Mutating an antibody Fv against chicken prolyl 3-hydroxylase 1

The target is prolyl 3-hydroxylase 1 (P3H1) from Gallus gallus, possibly a single domain of it: SHLVCRTAIDEKQEGRSDNSHEVHVDNCILNAEALVCVKEPPAYTFRDYSAILYLNGDFEGGAFYFTELDAKTQTAEVQPQCGRAVGFSSGSENPHGVKAVTKGQRCAIALWFTL

The starting Fv, numbered sequentially along each chain: VH: QVQLQQSGPRLVRPSQTLSLTCAISGDSVSSNSAAWSWIRQSPSRGLEWLGRTYYRSKWYNDYAVSVKSRITVNPDTSRNQFTLQLNSVTPEDTALYYCTTDYPEYWGFDYWGQGTLVTVSS VL: QSALTQPASVSGSPGQSITISCTGTSSDVGGYNYVSWYQQHPDKAPKVLLYRVSNRPSGVSSRFSGSKSGNTASLTISGLQAEDQADYHCSSYTSSSTYVFGGGTKLTVL

In silico complex, binder last:
Amino acid sequence: SHLVCRTAIDEKQEGRSDNSHEVHVDNCILNAEALVCVKEPPAYTFRDYSAILYLNGDFEGGAFYFTELDAKTQTAEVQPQCGRAVGFSSGSENPHGVKAVTKGQRCAIALWFTL
Amino acid sequence: QVQLQQSGPRLVRPSQTLSLTCAISGDSVSSNSAAWSWIRQSPSRGLEWLGRTYYRSKWYNDYAVSVKSRITVNPDTSRNQFTLQLNSVTPEDTALYYCTTDYPEYWGFDYWGQGTLVTVSS
Amino acid sequence: QSALTQPASVSGSPGQSITISCTGTSSDVGGYNYVSWYQQHPDKAPKVLLYRVSNRPSGVSSRFSGSKSGNTASLTISGLQAEDQADYHCSSYTSSSTYVFGGGTKLTVL
């Protein structure tokens, strides 16, 4: 498991759209330009399933989202909510990222499972 | 927390082998989540990643193209350290050498050794 | 050759925002979200500021932010402070399973 917290960019930088986590895949090396994800070391190739558990919800922004392999075309979005979990397979079918936190602090636990 | 302590000679003659050692505390060189890199820095070339070693069910190495024919990075599990060997050095290999930790979650270098200035000169 | 291009120097006044660019190719910055930024003060080892384009390690100020568009990654420092005066380096993972660095940028706080 892994605890992750991200604080919003301050008021002077309001309007910046820096993602809290850029799009990646949990068990392979994504090349979004070539549209491939290479499942080889040193990537954590042994991860089969991933989960994110939100520890709070008193922040704005910070939505978890999925994309196609291009890391740009959004296919789904999950709004943060305290106690909400997002489970997904760790492979190339689920590139994902986290949008900018615009107010407050987002905290979540990441979990990885091997079958 | 990881700490990296470097050791090795600071003067090496041309055509000889540069050898440096990096001792690890706070983690294992055989950790299945880390990789162990060497990076050097010189005024003319800036920062230059040289290579790494890491364990994922077996040992792997990756090396920069510019030094691939001359470099070896080896783990030493009994002493919990890893080494750099760079063969056939020239004055252009004069640089400040760092060992670093590279974790795949980072895809970058989060812990750095103190640096060893190596001069290649007659 | 495949070194990443950074401006040699940038400057700004306290309180301002500045941006440092890091331009590569589709085989590194463009293809991967595996760009890191490092701050280096004189006579010190580099210290990671950002990894995977925009992620800040614990203890790094939110004044540091990162982004990427096409083959160019950017580091933005807001609310510039005297202690920000340092060299800044970018790095990227490459399609050859190696890393490359930019040439570095000297930031002067006026």

All structures and outcomes below are computed predictions, and none has been measured in the lab.

1. Q: Would leaving heavy-chain P104M+W107E off the panel mean missing a better binder? A: No, predicted binding falls sharply, and the parent sequence stays. In the parent, heavy-chain Pro104 rests against target Pro42 and Tyr44, while Trp107 covers target Ile29, Pro42 and Ala43. The mutant cannot be placed reliably on the target. A charged glutamate probably suits this nonpolar patch poorly, though losing the rigid proline may also matter.

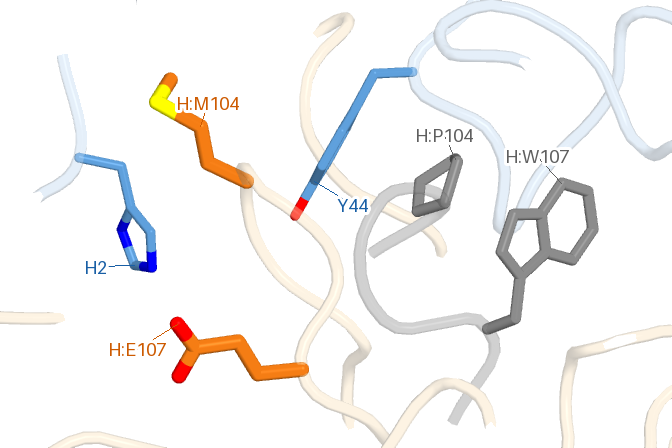
Heavy-chain P104M+W107E near target His2 and Tyr44, with the old binder laid onto the new pose, old side chains gray, new ones orange and target residues blue. Each close-up shows one of several predicted models, with close polar atoms joined by dashes; the description keeps to bonds found in a majority of the models.

2. Q: How does light-chain R52E+N55E change affinity for the target? A: It is predicted to raise it, and this mutant becomes the parent sequence. Light-chain Arg52 lay against target His24, whereas Glu52 only grazes target Glu22. Light-chain Glu55 keeps the hydrogen bond to target His21 but loses the one to the Ser20 backbone. These thinner contacts do not explain the gain.

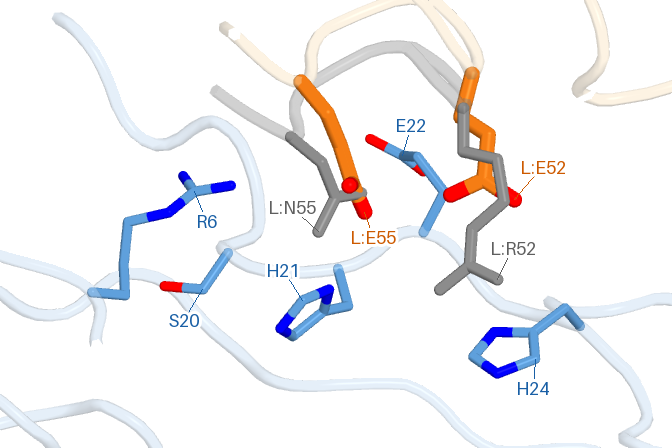
Light-chain R52E+N55E with target Arg6, Ser20, His21, Glu22 and His24.

3. Q: What's the verdict on heavy-chain N32L+R52F+E105F+W107I with light-chain Y34I? A: Unfavourable, with far weaker predicted binding, so the parent sequence stands. No dependable binding arrangement emerges. Phenylalanine cannot replace the salt bridge from heavy-chain Glu105 to target Arg47, and isoleucine lacks the broad ring of heavy-chain Trp107. Either could contribute, but five simultaneous mutations leave the cause open.

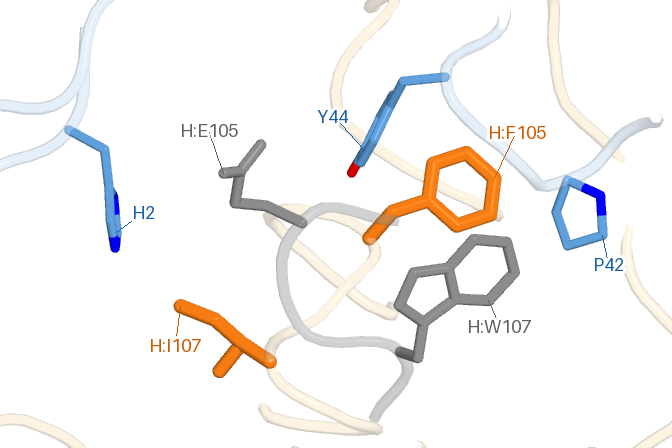
Heavy-chain E105F+W107I near target His2, Pro42 and Tyr44, with the old binder overlaid on the new pose.

4. Q: Would heavy-chain P104E+W107H with light-chain G30N+Y32I+R56E count as affinity-maturing? A: No, modelled affinity erodes badly, and the mutant is set aside. Its position on the target is uncertain. It gives up heavy-chain Pro104 and Trp107 along with light-chain Tyr32, which lay across target Ile29, Leu30 and Asn31. Stripping large rings from around target Ile29 is a plausible cause.

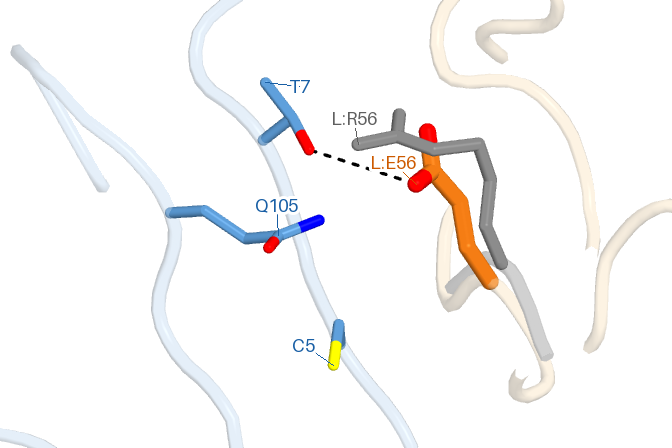
Light-chain R56E near target Cys5, Thr7 and Gln105, with the old binder overlaid on the new pose.

5. Q: Is heavy-chain T100A+T101R+G108A+Y111I with light-chain E55N tolerated without loss of affinity? A: Yes, predicted affinity even improves slightly, and all five mutations carry forward. The heavy-chain positions make no lasting target contact before or after, and the restored light-chain Asn55 still hydrogen-bonds to target His21. Elsewhere, heavy-chain Arg56 settles against target Pro42, and light-chain Glu52 against target Glu22. The benefit may be indirect, perhaps through the shape of CDR-H3.

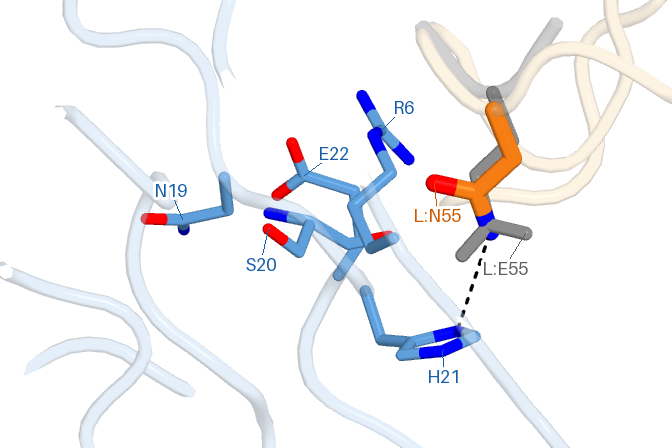
Light-chain E55N with target Arg6, Asn19, Ser20, His21 and Glu22.

6. Q: Would dropping heavy-chain P104V+W107M with light-chain S26K+N55L mean missing a better binder? A: No, drop it, as predicted binding declines. Heavy-chain Val104 preserves the proline's contacts, but Met107 only brushes target Ile29 and no longer reaches Pro42 or Ala43. Light-chain Leu55 touches target His21 without the former hydrogen bond. New contacts, including light-chain Lys26 against target Glu33, apparently fail to make up the difference.

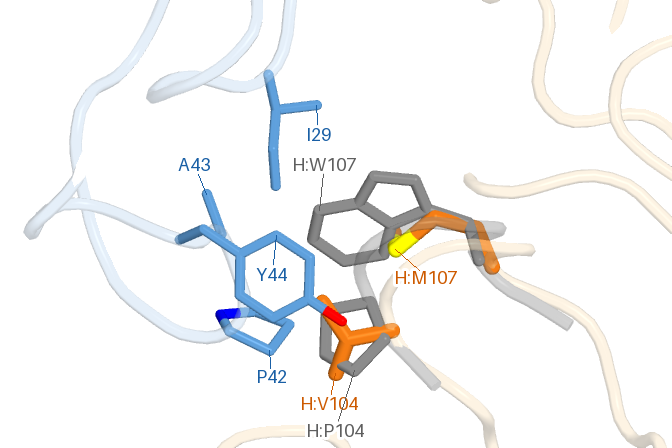
Heavy-chain P104V+W107M with target Ile29, Pro42, Ala43 and Tyr44.

7. Q: How does light-chain N33H+S54T+S97K change affinity? A: It is expected to lower it, so the parent sequence remains. Light-chain His33 loses the asparagine's hydrogen bond to the target Val23 backbone, and light-chain Thr54 loses the serine's bond to the target Asn19 backbone. Light-chain Lys97 trades a hydrogen bond for a salt bridge with target Glu40. The lost backbone bonds, which need precise geometry, may outweigh that new charge pair.

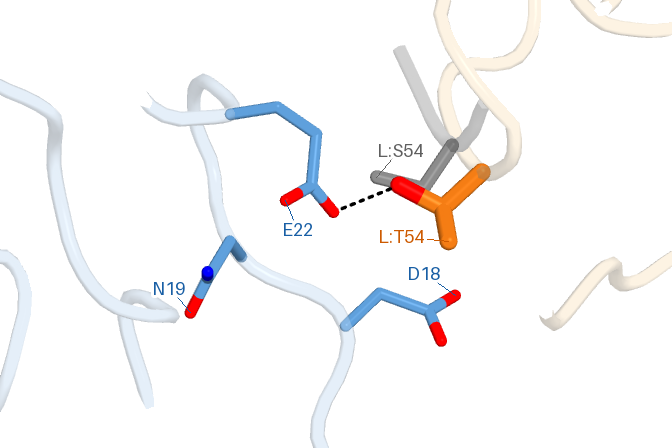
Light-chain S54T with target Asp18, Asn19 and Glu22.

8. Q: What's the verdict on light-chain G31S+E52Y+R56Y+S97K? A: Mildly favourable: computed binding improves slightly, giving a new parent sequence. Light-chain Ser31 adds a hydrogen bond to target Asn31, and light-chain Tyr52 meets target His21 and His24, where the glutamate lay against Glu22. Light-chain Tyr56 removes a positive charge near target Arg6 and Arg16 and leans on Arg6, while light-chain Lys97 forms a salt bridge with target Glu40. Better charge matching may help, but no single mutation can take the credit.

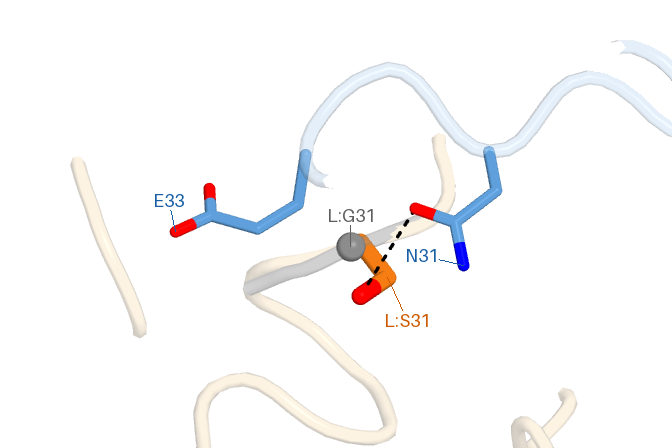
Light-chain G31S with target Asn31 and Glu33.

9. Q: Would heavy-chain Y106S with light-chain S31H be an affinity-maturing change? A: No, predicted affinity drops steeply, and neither mutation is kept. Heavy-chain Tyr106 only skimmed target His2, and serine makes no stable contact. Light-chain His31 still bonds to target Asn31 but loses the backbone pairing with target Ala32. The binder shifts, taking heavy-chain Tyr54 and Arg56 off target Pro41. Histidine may be too bulky here, or the lost tyrosine may have supported its own loop.

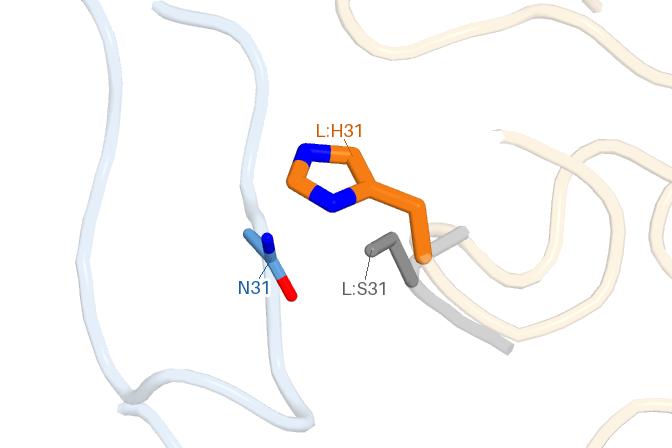
Light-chain S31H near target Asn31, with the old binder overlaid on the new pose.

10. Q: Is light-chain V29I+Y52E tolerated without loss of affinity? A: Yes, modelled affinity is about the same, and the parent sequence is retained. Light-chain position 29 has no persistent target contact with either side chain. Light-chain Glu52 replaces the tyrosine's packing against target His21 and His24 with a hydrogen bond to His24. These histidines seem to accept either an aromatic neighbour or a hydrogen-bonding one.

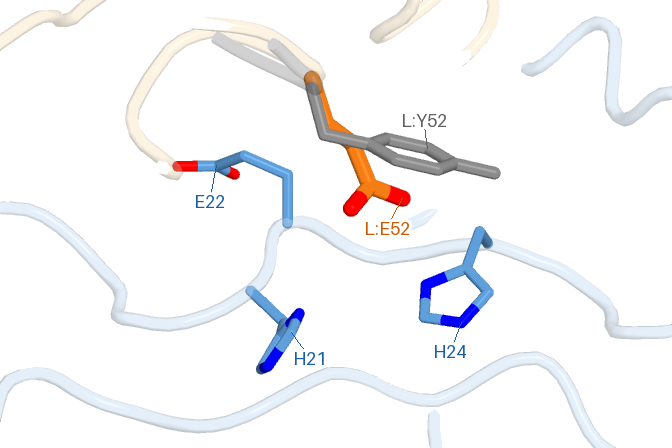
Light-chain Y52E with target His21, Glu22 and His24.

11. Q: Would omitting light-chain S31G+Y52E+N55Y mean missing a better binder? A: No, it is predicted to bind about as well, so the parent sequence stays. Light-chain Gly31 loses the bond to target Asn31 but keeps the backbone pairing with target Ala32. Light-chain Glu52 hydrogen-bonds to target His21 and His24, and light-chain Tyr55 lies against target Val4 and His21 without the asparagine's hydrogen bond. Gains and losses appear to cancel.

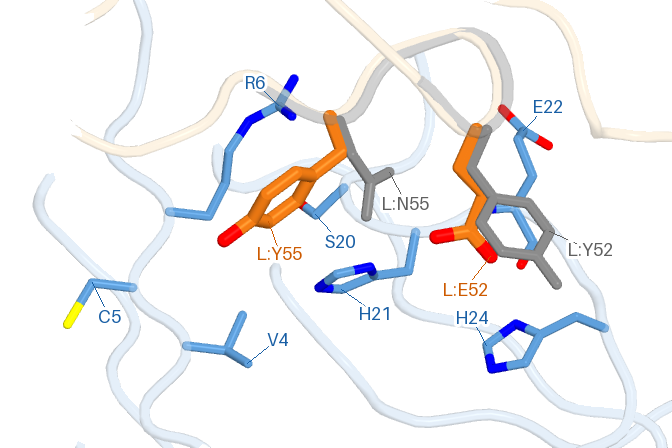
Light-chain Y52E+N55Y with target Val4, Arg6, His21, Glu22 and His24.

12. Q: How does light-chain N55Y alone change affinity? A: The prediction leaves it about unchanged, and the mutation is not adopted. Light-chain Asn55 touched and hydrogen-bonded to target His21, whereas the tyrosine reaches target Val4. This single mutation suggests that the link to target His21 is replaceable, at least when other contacts form.

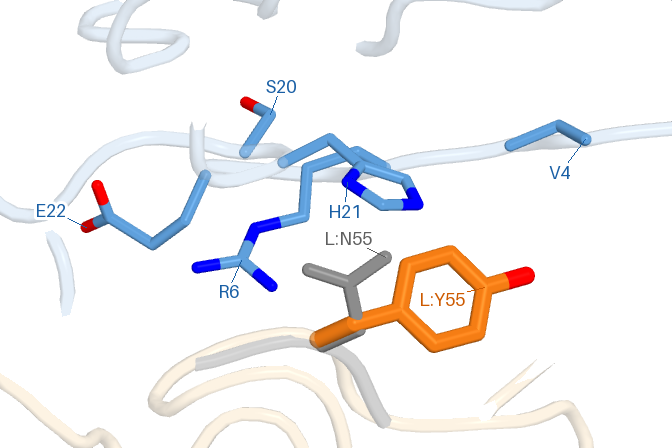
Light-chain N55Y with target Val4, Arg6, Ser20, His21 and Glu22.

13. Q: What's the verdict on heavy-chain S33Y? A: Favourable, with a slight gain in predicted binding, and it joins the parent sequence. Heavy-chain Tyr33 keeps its backbone hydrogen bond to target Tyr44 and adds packing against target Tyr44 and Phe46. As the only mutation, it earns the credit, probably because its ring offers these aromatic residues more surface than serine can.

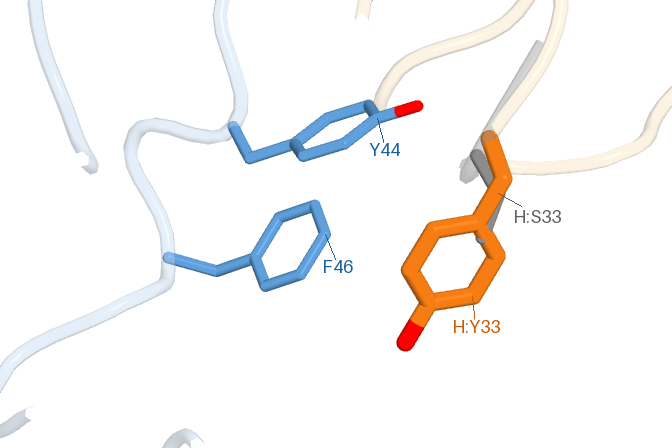
Heavy-chain S33Y with target Tyr44 and Phe46.

14. Q: Would light-chain S31G+Y52E+N55Y mature affinity in this new parent sequence? A: No, computed affinity stays roughly flat, and the parent is kept. Light-chain Gly31 again gives up the bond to target Asn31, and light-chain Glu52 makes only glancing contact with target His21 and Glu22. Light-chain Tyr55 stays against target His21 and also touches and hydrogen-bonds to target Arg6, which may offset those losses.

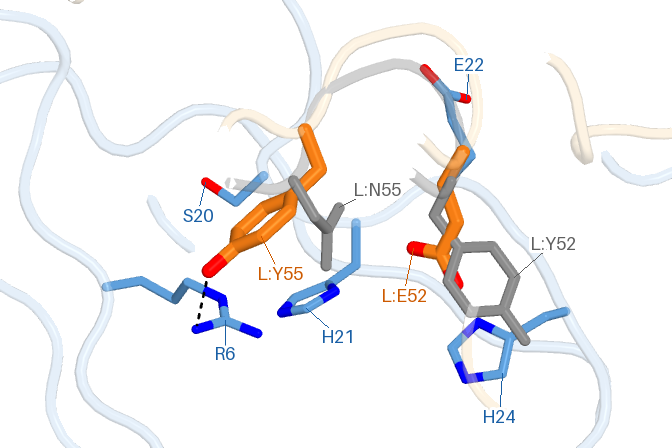
Light-chain Y52E+N55Y with target Arg6, Ser20, His21, Glu22 and His24.

15. Q: Is heavy-chain W107M with light-chain Y52L+Y93K tolerated without loss of affinity? A: No, predicted affinity falls, and the mutant is discarded. Heavy-chain Met107 holds none of the tryptophan's contacts with target Ile29, Pro42 and Ala43, and heavy-chain Arg52 and Arg56 also let go of target Pro42. Light-chain Leu52 scarcely reaches the target histidines, though light-chain Lys93 still touches target Ile29. A loosened grip around target Pro42 is a likely contributor.

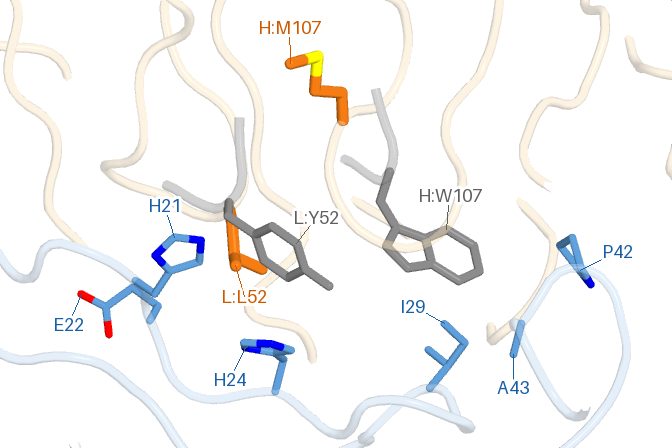
Heavy-chain W107M and light-chain Y52L with target His21, His24, Ile29, Pro42 and Ala43.

16. Q: Would dropping heavy-chain Y33S with light-chain N33H+Y56R mean missing a better binder? A: No, it can go, since modelled binding weakens. Heavy-chain Ser33 still meets target Tyr44 but loses Phe46, and light-chain Arg56 returns a positive charge beside target Arg6 and Arg16. Light-chain His33 keeps the bond to the target Val23 backbone this time, so lost aromatic packing and charge repulsion are the more apparent explanations.

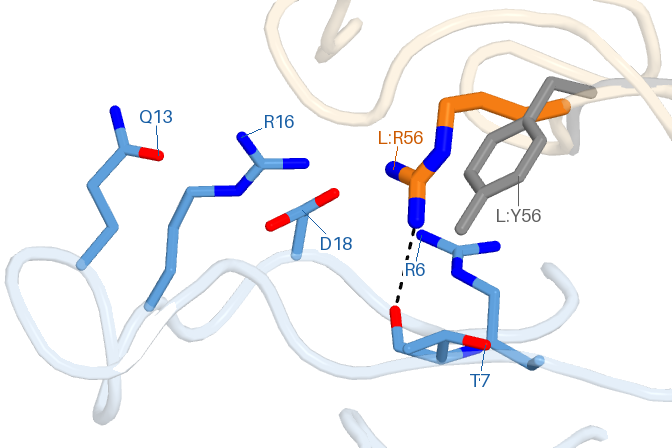
Light-chain Y56R with target Arg6, Thr7, Gln13, Arg16 and Asp18.

17. Q: How does light-chain N55Y+Y56E change affinity? A: It is predicted to lower it greatly, and the parent sequence stands. The binder docks differently: light-chain position 55 moves from target His21 to target Glu33 and Ala34, and light-chain Glu56 finds no lasting partner where tyrosine met target Arg6. Since N55Y alone was neutral in an earlier parent, suspicion falls on Y56E or the combination.

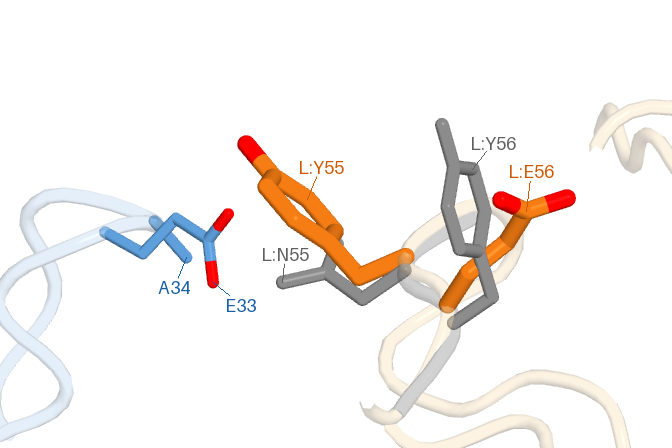
Light-chain N55Y+Y56E near target Glu33 and Ala34, with the old binder overlaid on the new pose.

The best design overall is mutant 13: VH: QVQLQQSGPRLVRPSQTLSLTCAISGDSVSSNYAAWSWIRQSPSRGLEWLGRTYYRSKWYNDYAVSVKSRITVNPDTSRNQFTLQLNSVTPEDTALYYCARDYPEYWAFDIWGQGTLVTVSS VL: QSALTQPASVSGSPGQSITISCTGTSSDVGSYNYVSWYQQHPDKAPKVLLYYVSNYPSGVSSRFSGSKSGNTASLTISGLQAEDQADYHCSSYTSSKTYVFGGGTKLTVL

It carries heavy-chain S33Y+T100A+T101R+G108A+Y111I and light-chain G31S+R52Y+R56Y+S97K. It is predicted to bind far better than the starting Fv, with moderate confidence in the modelled interface.

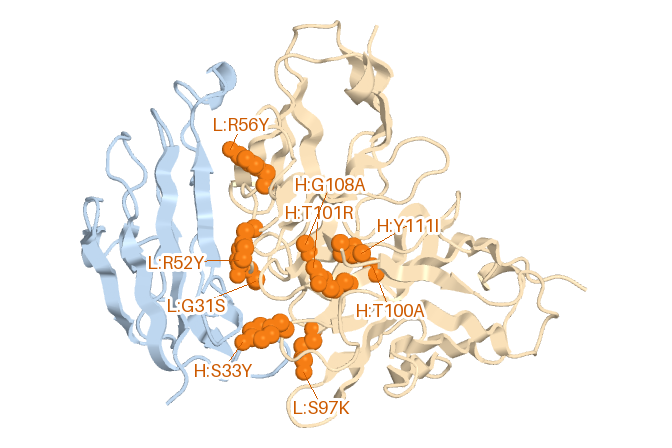
The final complex, with the target pale blue, the binder pale orange and side chains that differ from the start as orange spheres.

So what does this target want? On the heavy chain, the predictions favour rings around the largely nonpolar target surface of Ile29, Pro41 to Tyr44, and Phe46. Heavy-chain Trp107 and Pro104 sit there, flanked by heavy-chain Arg52, Tyr54, Arg56 and Tyr60, and a tyrosine at heavy-chain position 33 extends the cover. Acidic heavy-chain Glu105 pairs with target Arg47.

On the light chain, they favour keeping Tyr32, Tyr34 and Tyr93 around target Ile29, with compact residues at positions 31, 33 and 54 to hydrogen-bond to the target backbone. The best design also sets uncharged light-chain Tyr56 against target Arg6 and light-chain Lys97 against target Glu40. There is more freedom at light-chain position 52, where tyrosine and glutamate fare similarly, and at 55, where asparagine and tyrosine do.

The predictions argue against replacing heavy-chain Trp107: every mutant that does so fares worse, although none changes it alone. With the same caveat, they discourage histidine at light-chain positions 31 and 33, and either arginine or glutamate at light-chain position 56, however inviting an acid looks beside the target's arginines.